# Fitting a helical minibinder to the loops of CobE

Protein loops pose a mixed chemical problem. Their nonpolar side chains benefit from burial, while their exposed backbone groups give up hydrogen bonds to water when a partner covers them. Here a 63-residue minibinder faces a loop-rich site on the CobE protein of Hyphomicrobium. All structures and outcomes below come from computation, with nothing measured in the laboratory.

Target sequence: MLVCGIGCRRGTATEDIEAAICLARNAFIRTEDIAVIATETSKANEPGICETAHRLGVTLVSFTTDEFQSVASRILTVSPAALKHKSTPSVAEAAALLAGGANARLLGPRVFNATTTCAFAVVDGDLR

Starting binder: MTFEELEELFDRAMAEGTREALLEFIQAMHAFFDENQDSLDDAQYERIMEMNPEAHSRYAANQ

Modelled complex:
């Protein structure tokens, strides 16, 4: 199961989000269907993310910044400012881990373009 | 760190090829982009967008 975590600026266009997903697919060599898109609650109504989920035919799920703290030890990248001020962890990595659950693994650190970050997590085996 | 220092770190990480070295570069690339995004010229941005997928792909291919 491939889980896609997205962080973006407000008003980011659908094509910029799709471009970030393509960067991640190319970097991690993953072409299978994305099972879910995950982001933070403040971005759950962003038209670009919603349209991306619609085009892919997948559910969009969102998590609060408090929930991101529960996976903070499992993320791979943080900004120096976030470390210094104990601010929010990487949205893309944290959201992917939360949506994938306790058995999820990041494929690697988040990729980025000018507006969007994207991370992939995988869940091995059956969830039943 | 300067843009040239970032490029040197990329070259070293790619030559070393370990996940640890590549993660160090990727973290530095994120930090550099966050700090300098408003001052990048087009050539620097294009170079970062070349290094970005190469480092991630090398990371993913590694054991």
């Amino acid at each position: 199961m491939l889980v896609c975590g997205i962080g973006c600026r407000r008003g980011t266009a659908t094509e910029d989000i799709e471009a970030a997903i393509c960067l991640a697919r190319n970097a991690f060599i993953r072409t299978e269907d994305i099972a879910v898109i995950a982001t933070e609650t403040s971005k759950a109504n962003e038209p670009g993310i919603c349209e991306t989920a619609h085009r892919l035919g997948v559910t969009l799920v969102s998590f609060t910044t408090d929930e991101f703290q529960s996976v903070a030890s499992r993320i791979l990248t943080v900004s120096p400012a976030a470390l210094k001020h104990k601010s929010t962890p990487s949205v893309a990595e944290a959201a992917a881990l939360l949506a994938g659950g306790a058995n999820a693994r990041l494929l690697g650190p988040r990729v980025f373009n000018a507006t969007t970050t994207c991370a992939f997590a995988v869940v091995d085996g059956d969830l039943r | 760190m300067t843009f040239e220092e970032l490029e040197e770190l990329f070259d070293r990480a790619m030559a070393e090829g370990t996940r640890e070295a590549l993660l160090e570069f990727i973290q530095a690339m994120h930090a550099f982009f966050d700090e300098n995004q408003d001052s990048l010229d087009d050539a620097q941005y294009e170079r970062i967008m070349e290094m970005n997928p190469e480092a991630h792909s090398r990371y993913a291919a590694n054991q």

Binder helices 2 and 3 meet the target mainly along its loop from P109 to A114. Each step mutates the binder and compares the result with the parent sequence, the best design so far.

## Around the target's central loop

What happens when N52Q lengthens an amide side chain on helix 3?

Prediction: The mutation is favored by the calculation and is carried forward. Like N52, Q52 lies against target F112 and hydrogen-bonds to its backbone, but it also reaches target V111. The extra methylene plausibly improves packing while preserving the polar bond, although binder H56 stops packing against target R110.

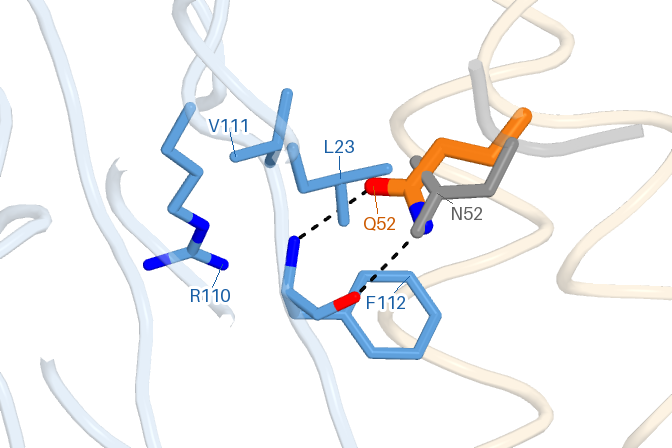
N52Q is shown with the old side chain in gray, the new one in orange, and target L23, R110, V111 and F112 in blue. The close-ups each come from a single predicted structure, whose polar contacts are dashed; the text goes by what most predictions agree on, which may be fewer bonds.

How does I48F, an aromatic ring one turn away, fare?

Prediction: Computed affinity falls, so I48 stays. Either side chain touches target F112, but with phenylalanine present, binder M29 and M49 lose their contacts with it. The larger ring may crowd out its neighbors.

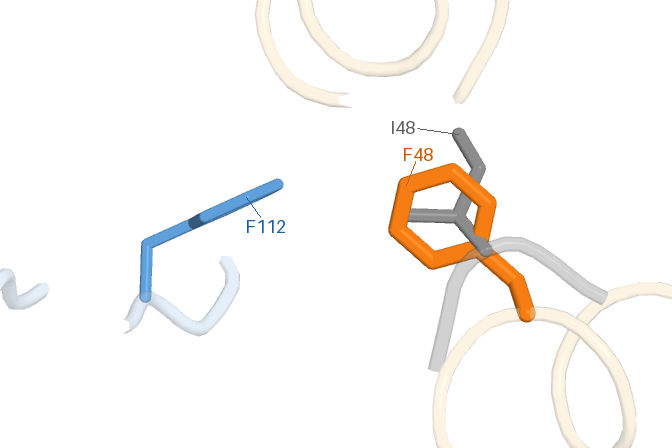
I48F is shown beside target F112.

Does moving a side-chain branch matter, as in L23I on binder helix 2?

Prediction: Modelled binding is about the same, and leucine stays. Isoleucine keeps the contact with target P109 and loses L76, while binder Q37 gains a hydrogen bond to target R9. These changes may offset each other.

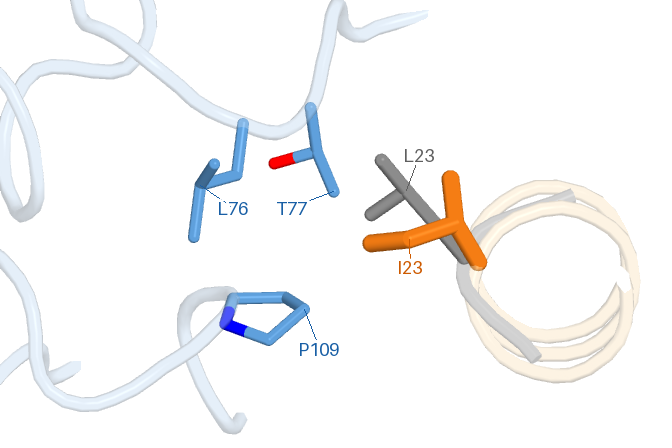
Binder L23I appears with target L76, T77 and P109.

What does Y45I do by trading a phenol on helix 3 for a branched hydrocarbon?

Prediction: It is predicted to weaken binding and is dropped. Y45 rests against target A114 and hydrogen-bonds to its backbone. Isoleucine, shorter and without a hydroxyl, makes no lasting contact with the target.

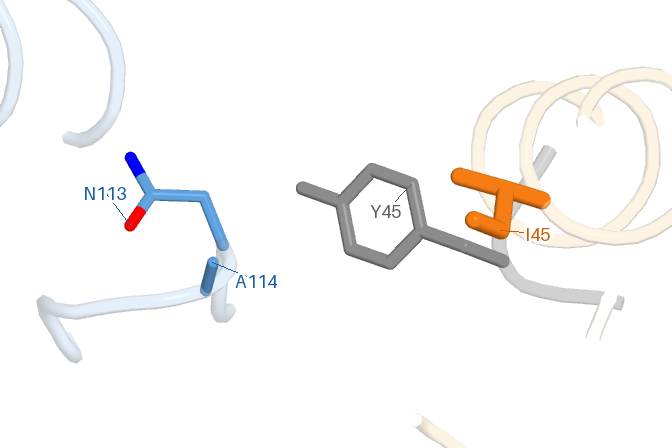
Y45I is shown near target N113 and A114.

What if Q37L makes a helix 2 position nonpolar?

Prediction: Expected binding hardly changes, and Q37 remains. Its hydrogen bond to the target A114 backbone gives way to a glancing leucine contact with target R9. That bond apparently contributes little overall.

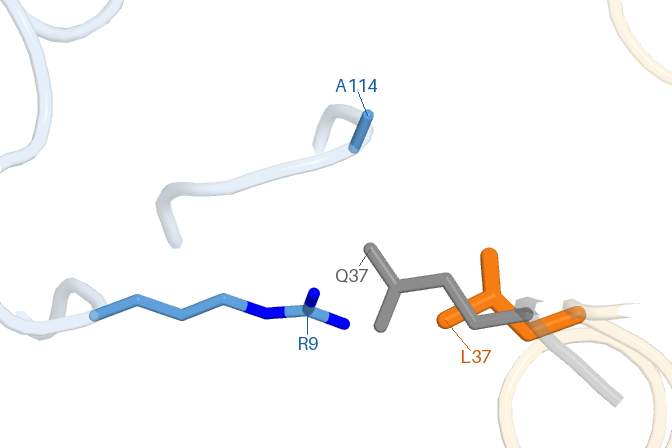
Q37L appears with target R9 and A114.

How does the interface respond to a large indole, Q52W?

Prediction: Predicted binding is much weaker, so Q52 stays. Tryptophan still touches target V111 and F112 and adds target L23, but the hydrogen bond to the F112 backbone disappears. Binder F33 also loses target A114. Covering a backbone group without satisfying it may cost more than the added packing returns.

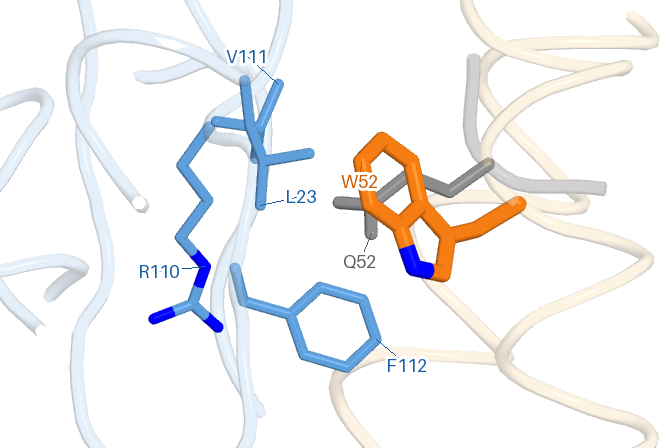
Q52W is shown among target L23, R110, V111 and F112.

## Helix 3 and its surroundings

What follows when Q37Y and S57R enlarge a side chain on each interface helix?

Prediction: Computed affinity is essentially level, and neither is kept. Y37 leans on target R9, giving up glutamine's bond to the A114 backbone. Where S57 only grazes target A27, R57 hydrogen-bonds to target N26 and touches I29. New contacts need not bring a net gain.

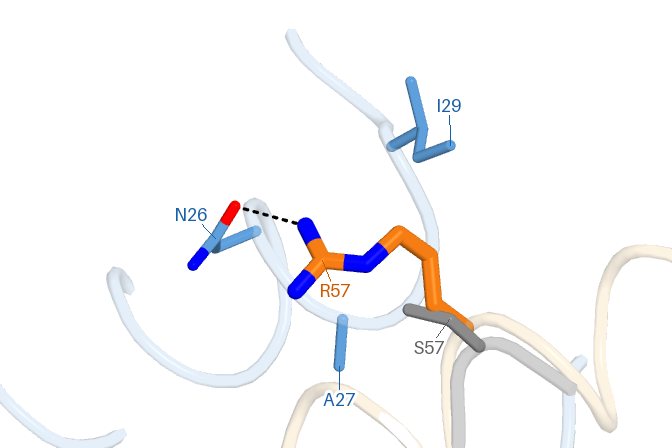
S57R appears with target N26, A27 and I29.

What about pairing a shorter amide, Q27N, with a larger ring, H56Y?

Prediction: The pair is disfavored by the calculation and discarded. Binder position 27 touches target T77 either way. Y56 retains histidine's packing against target A27, F28, P109 and V111 and adds R110. It keeps the hydrogen bond to the R110 backbone but loses the one to P109. That loss may matter, but this step cannot separate the mutations.

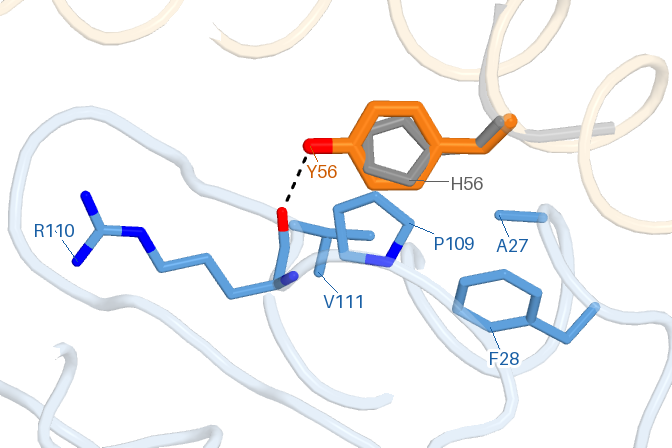
H56Y is shown with target A27, F28, P109, R110 and V111.

Does trimming the binder's C-terminal side chain with Q63A make a difference?

Prediction: Modelled binding holds steady, and Q63 stays. Neither residue at this loop position engages the target consistently, which probably explains the indifference.

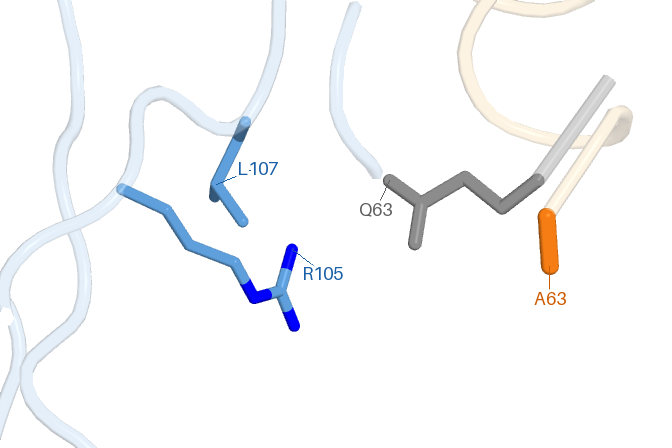
Q63A appears with target R105 and L107.

How does Q52F, with a smaller ring than tryptophan, compare with the parent sequence?

Prediction: Predicted affinity falls sharply, and glutamine remains. F52 contacts target V111 and F112, and binder H56 regains packing against target R110, but the hydrogen bond to the F112 backbone is lost again. Both amides tried here make that bond and both aromatics lack it, suggesting that it matters, though ring bulk could also hurt.

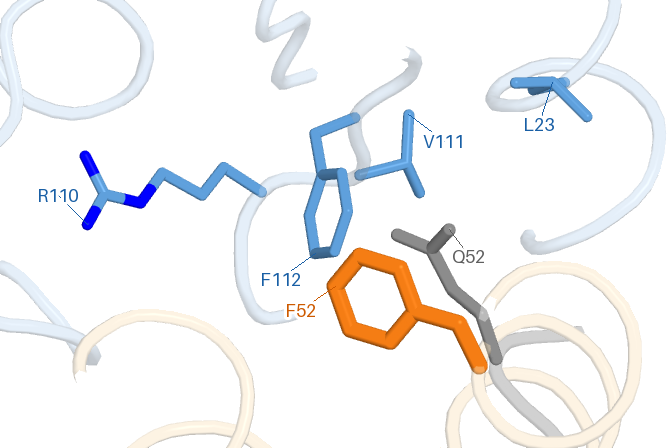
Q52F is shown among target L23, R110, V111 and F112.

## The flanks and center of the site

What happens when Q27M swaps an amide on helix 2 for a flexible thioether?

Prediction: It is predicted to strengthen binding and joins the parent sequence. Q27 packs against target T77, whereas M27 only brushes target L76 and V78. Elsewhere, binder P53 gains contact with target L23. These contacts do not clearly explain the gain.

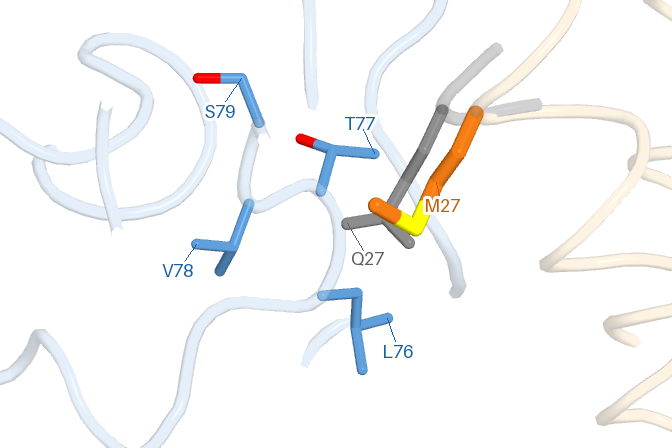
Q27M appears beside target L76, T77, V78 and S79.

What is the effect of M29I, which branches a helix 2 side chain close to the backbone?

Prediction: Predicted binding is weaker, so M29 stays. Both residues touch target F112, leaving the cause unclear. Flexible methionine may simply fit the ring more closely.

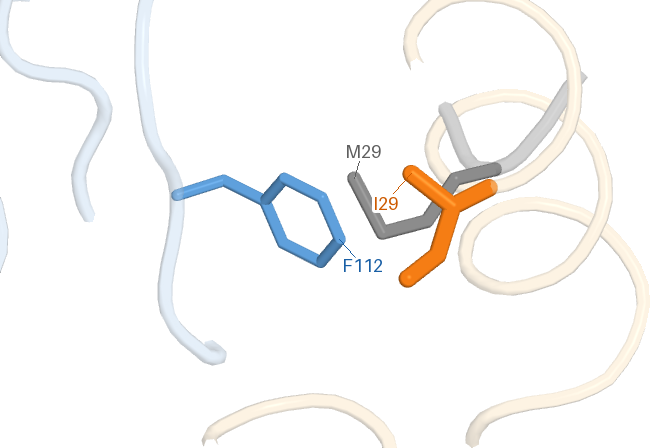
M29I is shown next to target F112.

How does leucine serve on helix 3 in Y45L?

Prediction: The mutation is predicted to diminish binding and is not kept. Tyrosine's hydrogen bond to the target A114 backbone vanishes, and leucine finds no stable contact. Binder H30 gains a hydrogen bond to target R110, but binder P53 loses target L23 and A27, and binder Y59 loses target L76. Together with Y45I, this suggests that the position needs tyrosine's reach, its hydroxyl, or both.

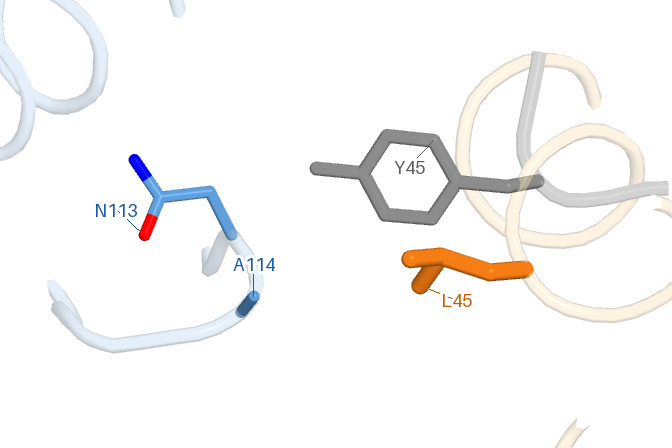
Y45L appears near target N113 and A114.

## Across both binder helices

What comes of combining M27F on helix 2 with P53T on helix 3?

Prediction: Computed binding is about equal, and the parent sequence stands. In place of methionine's light touch, F27 packs against target T77, A81, A82, H85 and P109. T53 keeps target N26 but loses L23 and A27. Binder E24 gains a salt bridge to target K84 and a hydrogen bond to H85, and binder S57 bonds to the target A27 backbone. Gains and losses may cancel.

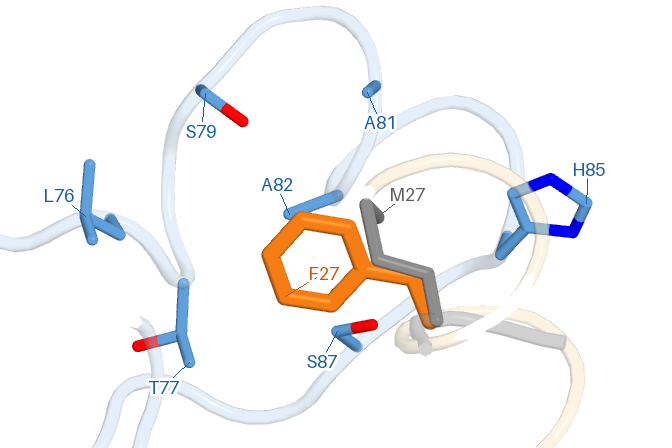
M27F is shown with target residues including T77, A81, A82 and H85.

And if P53I comes with Q63Y at the binder's tail?

Prediction: Expected affinity barely moves, so neither is adopted. I53 keeps proline's contacts with target L23 and N26 but loses A27, whose backbone gains a hydrogen bond from binder S57. Y63, like glutamine, has no persistent target partner.

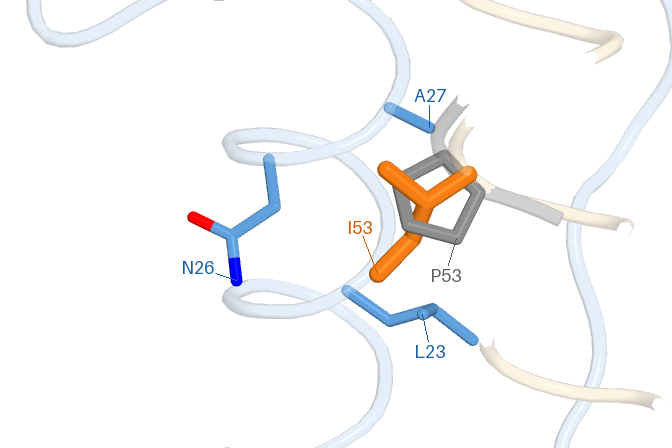
P53I appears with target L23, N26 and A27.

What do H30N on helix 2 and P53L on helix 3 do together?

Prediction: Predicted affinity rises greatly, and both enter the parent sequence. N30 keeps histidine's contact with target F112 and its bond to the R110 backbone, trades packing on R110 for a further hydrogen bond to it, and reaches T77. L53 touches target N26 and A27 but gives up target L23.

Elsewhere, binder D34 forms a salt bridge with target R110, and binder Y45 and A60 gain packing against target A114 and F28, respectively. Binder F33 loses target A114, and binder H56 loses its bonds to the target P109 and R110 backbone. Better polar pairing around R110 could help, as could removing a proline from a helix, but neither mutation is tested alone.

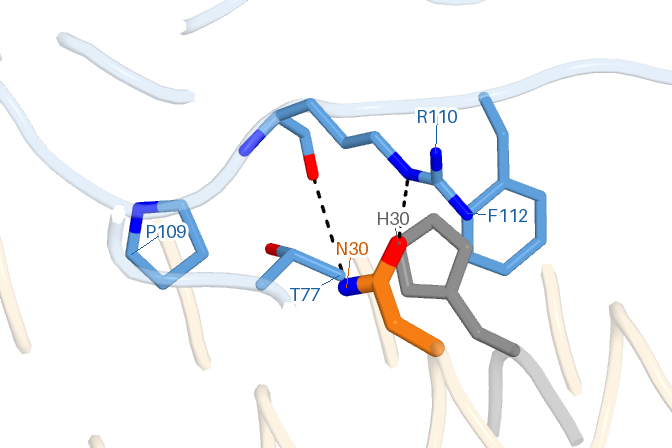
H30N is shown with target T77, P109, R110 and F112.

What results when M49W puts an indole on helix 3?

Prediction: It is strongly disfavored by the calculation, and M49 stays. Methionine lies against target F112 and N113, while tryptophan leaves them for target L23. Binder A60 also loses target I29. Binder L53 and Y59 gain contacts with target L23 and G108, respectively, and binder H56 regains its bond to the target P109 backbone, but these apparently cannot replace the lost packing.

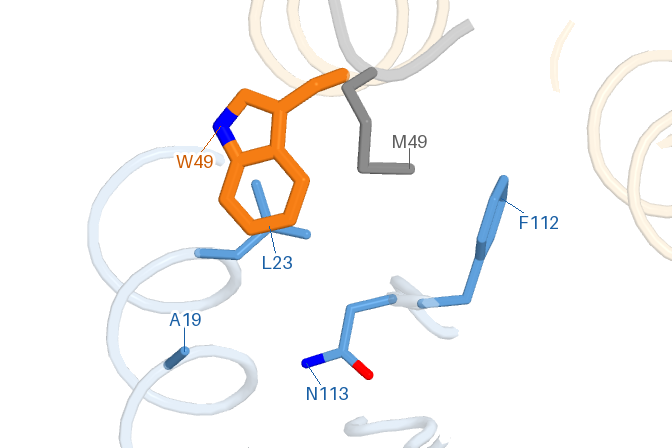
M49W appears with target A19, L23, F112 and N113.

## What CobE wants from a binder

The best design carries Q27M, H30N, N52Q and P53L. Its predicted binding is much stronger than that of the starting binder, and its interface is modelled with confidence.

Final binder: MTFEELEELFDRAMAEGTREALLEFIMAMNAFFDENQDSLDDAQYERIMEMQLEAHSRYAANQ

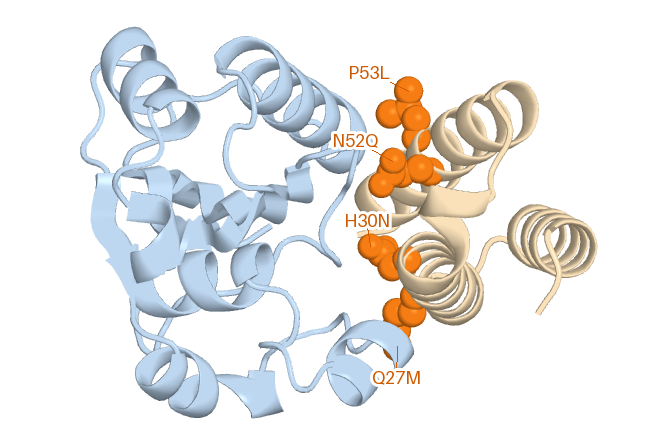
The final complex shows the target in pale blue and the binder in pale orange, with side chains that differ from the start as orange spheres.

The predictions favor a binder that surrounds target F112 with nonpolar side chains while hydrogen-bonding to the nearby backbone. Binder M29, F33, I48 and M49 supply the packing. Binder N30, Q52 and Y45 bond to the backbone of target R110, F112 and A114, respectively, and acidic binder D34 pairs with R110. Binder L23, I26, M27 and H56 cover target P109, while binder L53, H56 and A60 meet the target stretch from N26 to I29. N30 and L53 are supported only as a pair.

On the binder, the calculations argue against aromatics at 52, bulky rings at 48 or 49, isoleucine at 29, shorter aliphatic residues at 45, and Q27N combined with H56Y. They are largely indifferent to the mutations tried at 23, 37, 57 and 63.